Target, the bacterial co-chaperonin GroES: MSLNIKPLGDRVVVEAAAAEEKTASGIIIPDTAKEKPQVGTIVAVGPGRAADTGTVIAPTVKVGDKVLYGKYAGTETSYEGKEYLIMRESDIYAVL

Starting antibody Fv, numbered sequentially along each chain: VH: QVQLQQSGPGLVKPSGTLSLTCAVSGASISSNNVYSWVRQSPGRGLEWIGGIYHNGRTNYSPSLKSRVTMSVDQPKNQFSLHLTSVTAADTAVYYCARSSPLSAYWGQGTLVTVSS VL: DIQLTQSPSSLSVSVGDRVTITCRASQAIGDDLAWYQQKPGKAPKLLLYAADRLQSGVPSRFSGSGSGTDFTLTISSLQPEDFATYYCQHGLHKMFFGGGTKVEIK

Co-folded model of the target and the binder:
């Protein structure tokens, strides 16, 4: 891995998929939903959440996973000319 | 620290072609953003012209679509607008922009005047 | 296509006033509504996105509300630097703009 962003705790770094307009069946769907999920790839994962007992709860996602996440989840960050999202694992809806 | 820097002539003759370029710094042109042109005139406010993706796919405003071409040059980290057959009605301040669901960055604006 | 109608088109107000600007979409757009501030000679600046989320660095006196077709931008106590024109905007892949609301000193 050449990525030098090391997320803390239960944070993960996501590279968002292409922003191209798409439909499920080729039909343009009006934006009537409050939130539309996005697709991205995990590129870094933090060590996990510390439990009350001091035990680290390992993240359930790993580098390379394709994930669904909330449209407005995370914080955009630029690093070495590339752009990433930093979000909490709880912002991840599913591994694809 | 993404910045968009516009360049191109501010004066275009009627029936000519308006050509503008937007240079992106602080980040590469990327698949997770839309790169747009918007113009603004006193009588019509902000008007979307079109958008382009990193792979060259475009969406154009229906009212301008017959006269608009956009392009992207990933090696130069630039995207461009061409508007043909201009008239005085195309006189406006032209802005480039880069957008995601979470952010938008705009160029400084270029006043383009269509005059003989 | 989606039309965004802002009201009022202009406001004459004093420093300290509460300012309310509305934006109405011609069809439901969920919460996909942004607000921009523009000062003369400058590019538009993003204030809020997703109807009610403040962009980084935007003062907390700015707030937004609404979903569906009716949206509101509120400035709780107007400051001298807030005299500007405000635009609502919808869409990422295609952009639709409101006609603007000019907020001027009384």
């Amino acid at each position: 891995m050449s990525l030098n962003i090391k997320p803390l705790g239960d944070r993960v770094v996501v590279e968002a998929a292409a922003a191209e307009e798409k439909t499920a069946s080729g039909i343009i769907i009006p934006d009537t939903a409050k939130e539309k999920p996005q697709v991205g790839t995990i590129v870094a994962v933090g060590p996990g959440r510390a439990a009350d007992t001091g035990t680290v709860i390992a993240p359930t996602v790993k580098v390379g996973d394709k994930v669904l996440y909330g449209k407005y989840a995370g914080t955009e960050t630029s690093y070495e000319g590339k752009e990433y999202l930093i979000m909490r694992e709880s912002d991840i809806y599913a591994v694809l | 620290q993404v910045q968009l820097q516009q360049s191109g002539p501010g004066l275009v003759k009627p029936s000519g072609t308006l050509s503008l370029t937007c240079a992106v710094s602080g980040a590469s042109i990327s698949s997770n953003n839309v790169y747009s042109w918007v113009r603004q005139s006193p009588g019509r406010g902000l008007e979307w012209i079109g958008g382009i993706y990193h792979n060259g796919r475009t969406n154009y405003s229906p009212s301008l679509k017959s006269r608009v071409t956009m392009s992207v040059d990933q090696p130069k980290n630039q995207f461009s607008l061409h508007l043909t057959s201009v008239t005085a009605a195309d006189t406006a301040v032209y802005y480039c922009a880069r957008s995601s669901p979470l952010s938008a960055y705009w160029g400084q604006g270029t006043l383009v005047t269509v005059s003989s | 296509d989606i039309q965004l109608t802002q009201s009022p088109s202009s406001l004459s107000v004093s420093v300290g006033d509460r300012v309310t600007i509305t934006c109405r979409a011609s069809q439901a757009i969920g919460d996909d509504l942004a607000w921009y501030q523009q000062k003369p000679g400058k590019a538009p600046k993003l204030l809020l996105y997703a109807a009610d989320r403040l962009q980084s660095g935007v003062p907390s006196r700015f707030s937004g509300s609404g979903s569906g077709t009716d949206f509101t931008l509120t400035i709780s106590s107007l400051q001298p630097e807030d005299f500007a024109t405000y635009y609502c905007q919808h869409g990422l892949h295609k952009m639709f703009f409101g006609g603007g609301t000019k907020v001027e000193i009384k």

All structures and binding outcomes here are computed predictions, with no experimental measurement behind them.

## Variant 1: VL position 93

VL His93→Asn, in CDR-L3, ranks about level with the starting design, which remains the reference. The histidine lies along target Ala19, Glu20 and Glu21 and hydrogen-bonds to the Ala19 backbone, whereas asparagine only grazes Ala19 and Glu21. A new hydrogen bond from VL Asp32 to target Tyr72 may offset the loss.

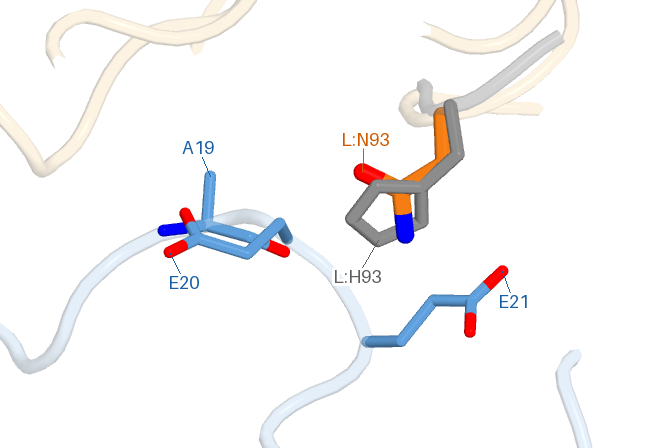
VL His93→Asn beside target Ala19, Glu20 and Glu21, with the old side chain gray, the new one orange and target residues blue. In every panel, a dashed line is a polar contact in that particular model; the text goes by what most predictions agree on, which may be fewer bonds.

## Variant 2: VH positions 31 and 32

With VH Ser31→Pro and VH Asn32→Tyr in CDR-H1, the design is predicted to bind better and becomes the reference. Proline keeps serine's contact with target Ala18 and its backbone hydrogen bond to Ala19. Where asparagine rested against target Ala16, tyrosine also reaches Glu76, Glu83 and Leu85, and hydrogen-bonds to Glu76.

Meanwhile, target Glu83 loses its contact with VH Ala27 and its hydrogen bond with VH Asn33. The broad aromatic ring is a plausible source of the gain, but this variant does not separate the two edits.

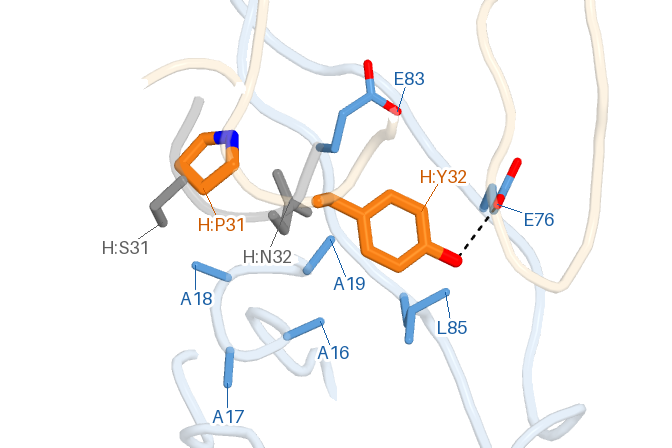
VH Ser31→Pro and Asn32→Tyr with target Ala16 to Ala19, Glu76, Glu83 and Leu85.

## Variant 3: VH position 55

VH Asn55→Ile, in CDR-H2, leaves the ranking essentially unchanged and is not kept. A hydrogen bond to target Glu20 gives way to nonpolar contact with the same residue, suggesting that this bond is replaceable.

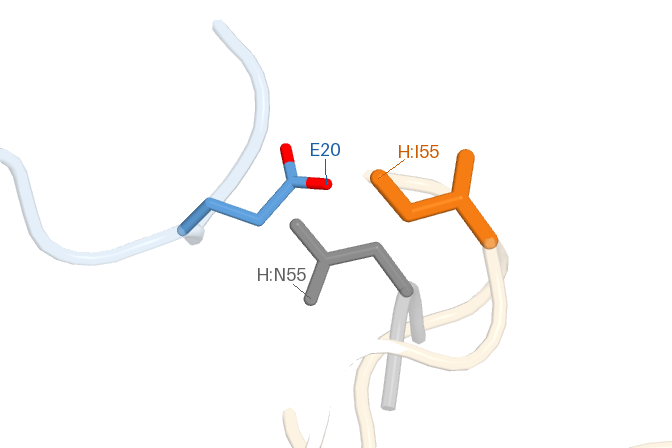
VH Asn55→Ile next to target Glu20.

## Variant 4: VL position 92

VL Leu92→Asp, in CDR-L3, ranks higher and is carried forward. Leucine only brushes target Asp31, while aspartate forms a salt bridge with target Lys71. Trading an underused hydrophobic side chain for a complementary charge probably explains the improvement.

Elsewhere, VL Asp31 settles against target Lys34 and VL Arg53 pairs with target Glu35, which is no longer close to the like charge of VL Asp31. The salt bridge from VH Arg57 to target Glu20 disappears, as does the packing of VL His93 against target Ala19.

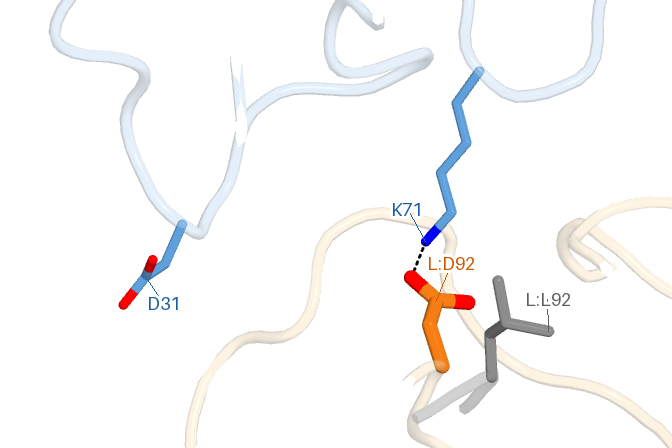
VL Leu92→Asp with target Asp31 and Lys71.

## Variant 5: VL position 53

The CDR-L2 edit VL Arg53→Tyr is predicted to bind worse, so arginine stays. It provides a salt bridge to target Glu35 and a hydrogen bond to the backbone of target Tyr72. Tyrosine makes neither and leans on target Lys34, apparently a poor substitute for those polar interactions.

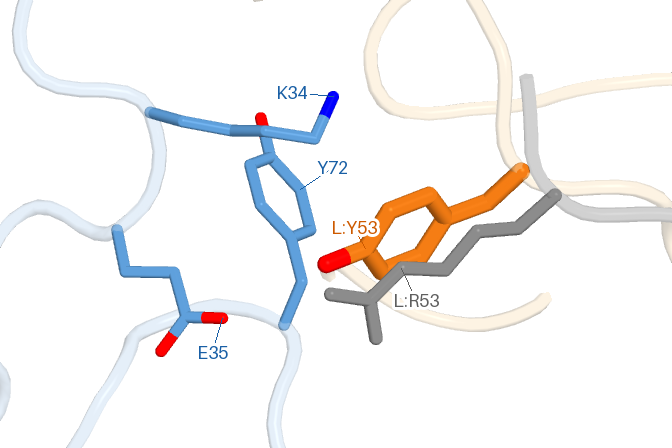
VL Arg53→Tyr among target Lys34, Glu35 and Tyr72.

## Variant 6: VH positions 98 and 103

Together, VH Arg98→His and VH Ser103→His in CDR-H3 rank lower than the reference, and both are dropped. Arginine's salt bridge to target Glu83 is lost, and the shorter, mostly neutral histidine finds no lasting contact. VH His103 keeps serine's hydrogen bond to target Glu76 and adds packing against it.

VH Ser30 gains a hydrogen bond to target Glu83, while VH Tyr32 loses touch with target Leu85. The cost could come from the missing charge, the added bulk at VH position 103, or both.

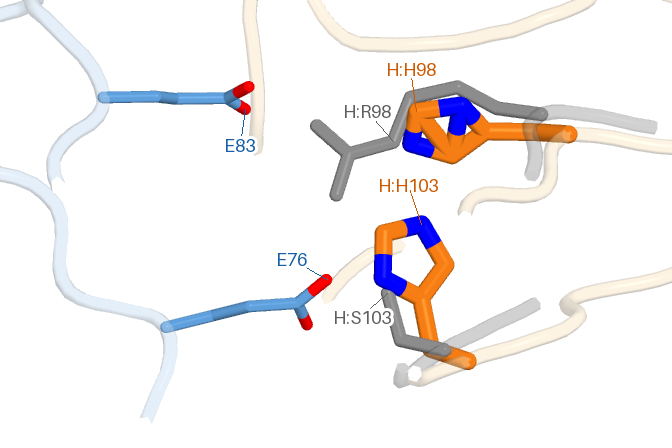
VH Arg98→His and Ser103→His with target Glu76 and Glu83.

## Variant 7: VH position 98

VH Arg98→Glu ranks lower and is discarded. In place of the salt bridge, a carboxylate now sits near target Glu83, so repulsion is a likely cause. VL Asp31 also comes close to the like charge of target Glu35, and a new contact between VL Ala28 and target Thr32 does not appear to compensate.

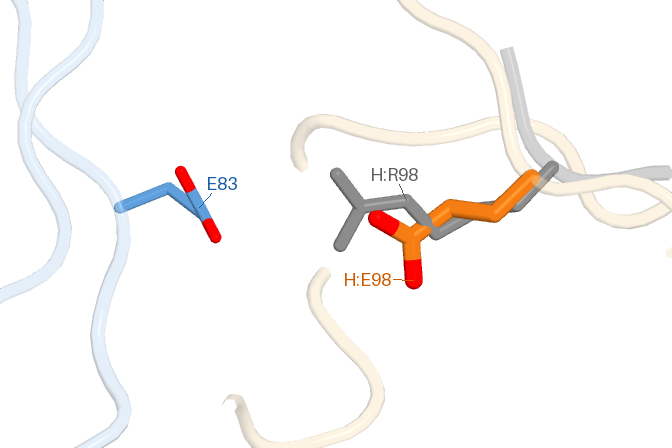
VH Arg98→Glu beside target Glu83.

## Variant 8: VH position 32 and VL position 31

Combining the reversion VH Tyr32→Asn with VL Asp31→Asn in CDR-L1 gives a design predicted to bind worse, and the reference stands. Tyrosine's broad packing and its hydrogen bond to target Glu76 shrink to glancing contacts with target Ala16, Ala19 and Glu83. VL Asn31 merely skims target Lys34, Glu35 and Tyr72, where aspartate sat against Lys34. VH Leu102 picks up target Thr75.

Loss of the ring would fit variant 2 as an explanation, although this pair alone cannot assign the cost.

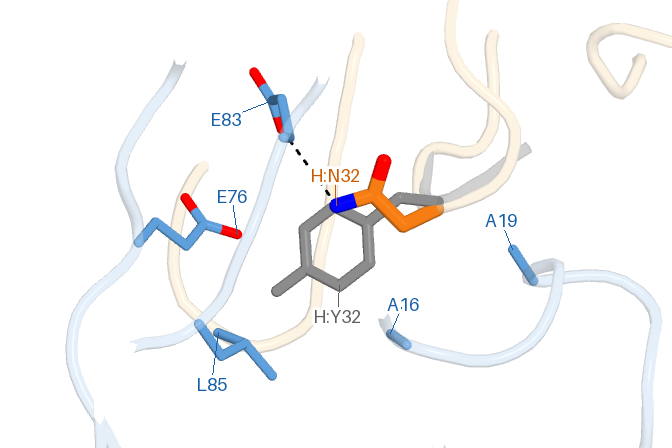
VH Tyr32→Asn with target Ala16, Ala19, Glu76, Glu83 and Leu85.

## Variant 9: VH position 33

VH Asn33→Phe, in CDR-H1, is predicted to bind better and joins the reference. In the preceding reference, asparagine has only faint contact with target Ala19 and Glu83. Phenylalanine lies against Glu83, whose side chain offers nonpolar carbons as well as a charge.

The salt bridge from VH Arg98 to target Glu83 is lost, so the new packing seems to outweigh it. That bridge is thus dispensable here, though the arginine itself may not be.

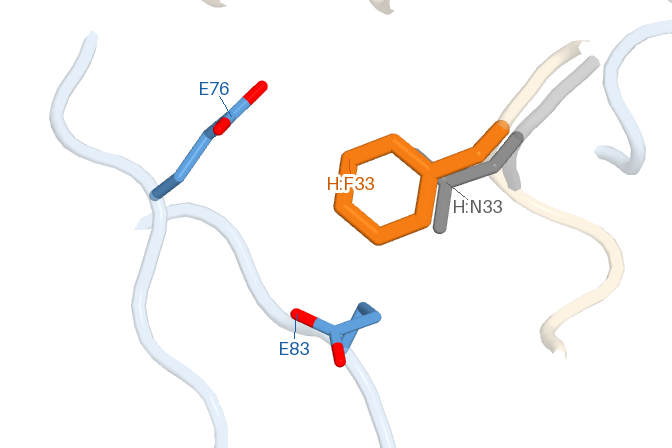
VH Asn33→Phe near target Glu76 and Glu83.

## Variant 10: VH position 102

The design ranks lower with VH Leu102→Glu in CDR-H3, so leucine is retained. Leucine nestles against target Tyr72 and Glu76. Glutamate still touches Glu76 and forms backbone-mediated hydrogen bonds with it, but gives up Tyr72 and brings like charges together.

The hydrogen bond from VH Ser103 to target Glu76 and the salt bridge from VL Asp32 to target Lys36 also go. New contacts form elsewhere with target Lys71, Tyr72 and Glu83, yet repulsion and lost hydrophobic packing probably dominate.

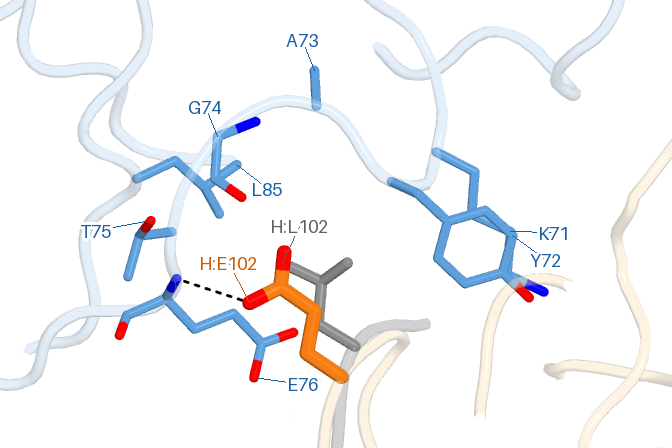
VH Leu102→Glu with target Lys71 to Glu76 and Leu85.

## Variant 11: VL position 90

VL His90→Phe, in CDR-L3, makes no clear difference to the ranking and is left out. Histidine has no stable contact with the target, while phenylalanine meets target Asp31 and Thr32, and VL Ile2 also reaches Thr32.

VL Asp92 gains a backbone hydrogen bond to target Asp31 but sits near its negative charge. VL Asp31 loses target Lys34, and VL Arg53 loses its salt bridge to target Glu35. These gains and losses may simply cancel.

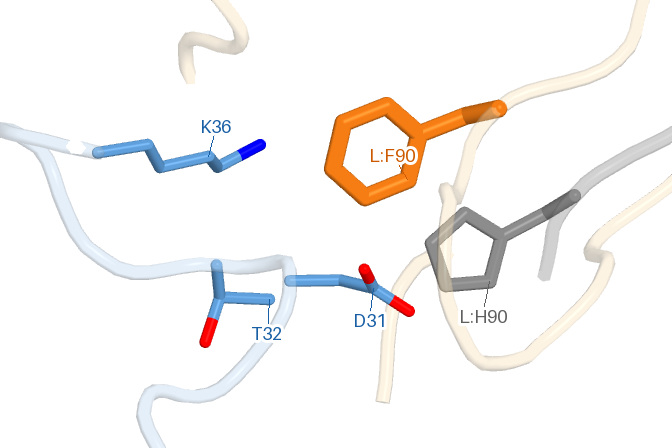
VL His90→Phe with target Asp31, Thr32 and Lys36.

## Variant 12: VH position 55

With VH Asn55→Ser, predicted binding is about the same, and the reference keeps asparagine. The serine hydroxyl preserves the hydrogen bond to target Glu20, so either small polar side chain seems adequate.

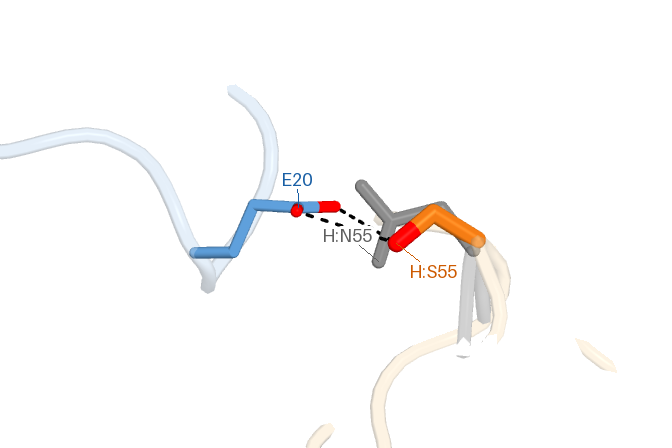
VH Asn55→Ser next to target Glu20.

## Variant 13: VL position 31

On its own, VL Asp31→Asn ranks alongside the reference and is not adopted. Aspartate touches target Lys34 and hydrogen-bonds to the backbone of Glu35, at the price of lying near that residue's charge. Asparagine exchanges all of this for contact with target Tyr72, while VL Asp32 adds packing against target Lys71.

The neutral result points to VH Tyr32→Asn as the costly edit in variant 8, although the reference has since gained VH Phe33.

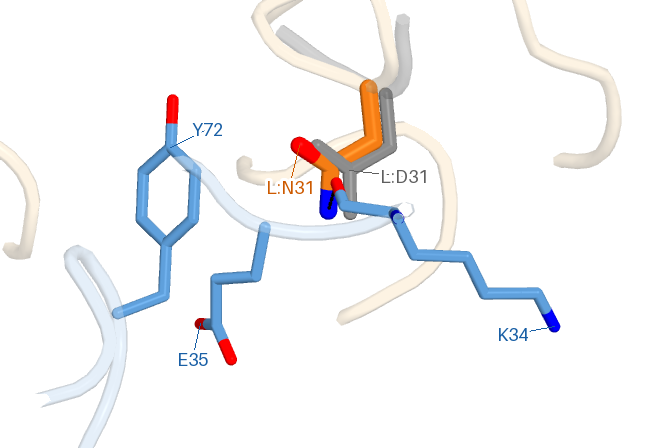
VL Asp31→Asn among target Lys34, Glu35 and Tyr72.

## Variant 14: VL position 92

VL Asp92→Ala is predicted to bind worse, and aspartate stays. Alanine loses the salt bridge to target Lys71 and makes no persistent contact. VL Asp32 also loses its salt bridge to target Lys36 and its hydrogen bond to Tyr72, though VL Arg53 gains packing against that tyrosine. Both leucine and alanine fare worse than aspartate, which supports a role for the negative charge.

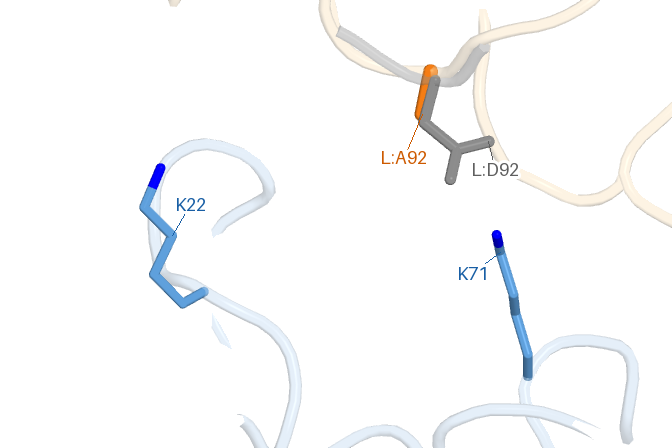
VL Asp92→Ala with target Lys22 and Lys71.

## Variant 15: VH position 55 and VL position 90

Pairing VH Asn55→Ser with VL His90→Phe leaves the ranking about where it was, and neither edit is kept. Serine again holds the hydrogen bond to target Glu20. This time phenylalanine, like histidine, makes no lasting contact with the target, which casts doubt on its contacts in variant 11.

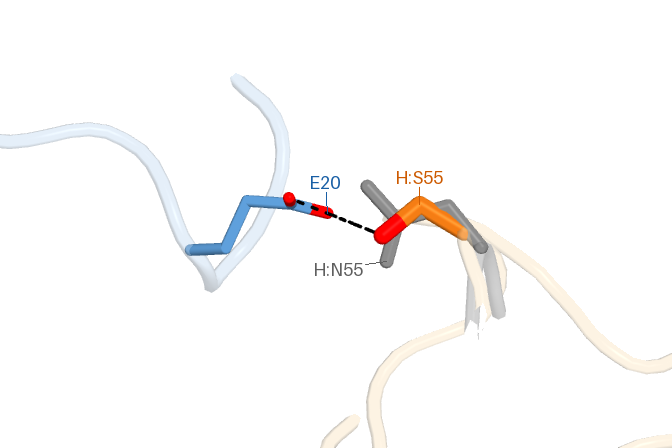
VH Asn55→Ser beside target Glu20.

## Variant 16: VH positions 32 and 55

VH Tyr32→Phe with VH Asn55→Glu ranks far lower, and both are rejected. Phenylalanine stays against target Ala16 and Glu76 and touches Leu85 instead of Glu83, but has no hydroxyl to bond with Glu76. VH Glu55 replaces the hydrogen bond to target Glu20 with a like-charge approach, and VH Tyr53 loses its contact with Glu20.

Since isoleucine is tolerated at VH position 55, any harm there more likely comes from the charge than from the missing bond. How the large drop divides between the two edits is unresolved.

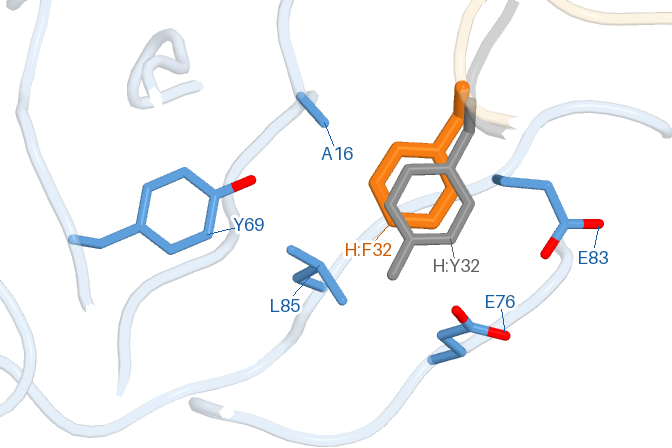
VH Tyr32→Phe with target Ala16, Tyr69, Glu76, Glu83 and Leu85.

## Final design

The best design is variant 9, carrying VH Ser31→Pro, VH Asn32→Tyr, VH Asn33→Phe and VL Leu92→Asp. It ranks far higher than the start, and its interface is predicted with confidence.

Final sequence: VH: QVQLQQSGPGLVKPSGTLSLTCAVSGASISPYFVYSWVRQSPGRGLEWIGGIYHNGRTNYSPSLKSRVTMSVDQPKNQFSLHLTSVTAADTAVYYCARSSPLSAYWGQGTLVTVSS VL: DIQLTQSPSSLSVSVGDRVTITCRASQAIGDDLAWYQQKPGKAPKLLLYAADRLQSGVPSRFSGSGSGTDFTLTISSLQPEDFATYYCQHGDHKMFFGGGTKVEIK

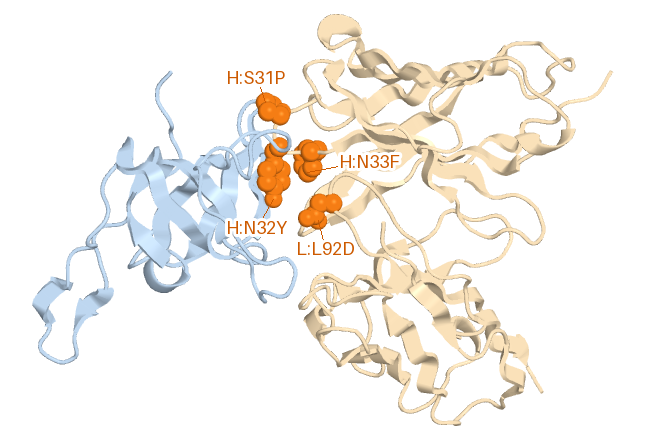
The final complex, with GroES pale blue, the Fv pale orange and side chains that differ from the start as orange spheres.

## What GroES wants from a binder

Around target Ala16, Glu76 and Glu83, the predictions favor aromatic side chains in CDR-H1: a tyrosine at VH 32 that both packs and hydrogen-bonds, and a phenylalanine at VH 33. VH Pro31 keeps a backbone bond to target Ala19, but its own benefit is untested. In CDR-H3, hydrophobic VH Leu102 is favored over glutamate against target Tyr72 and Glu76, while VH Ser100 and Ser103 hydrogen-bond to Glu76. VH Arg98 is worth retaining, although its replacements were tried only before its salt bridge was lost.

In VL, the predictions favor complementary charges: aspartate at 92 for target Lys71 and arginine at 53 for target Glu35. VL Asp32, never edited, bridges target Lys36 and Lys71. There is more freedom at VL 31, 90 and 93, and VH 55 accepts asparagine, serine or isoleucine.

The predictions disfavor removing the ring at VH 32 or the charges at VL 53 and 92. They also disfavor acidic side chains facing the target's glutamates: at VH 98 near Glu83, at VH 102 near Glu76 and probably at VH 55 near Glu20.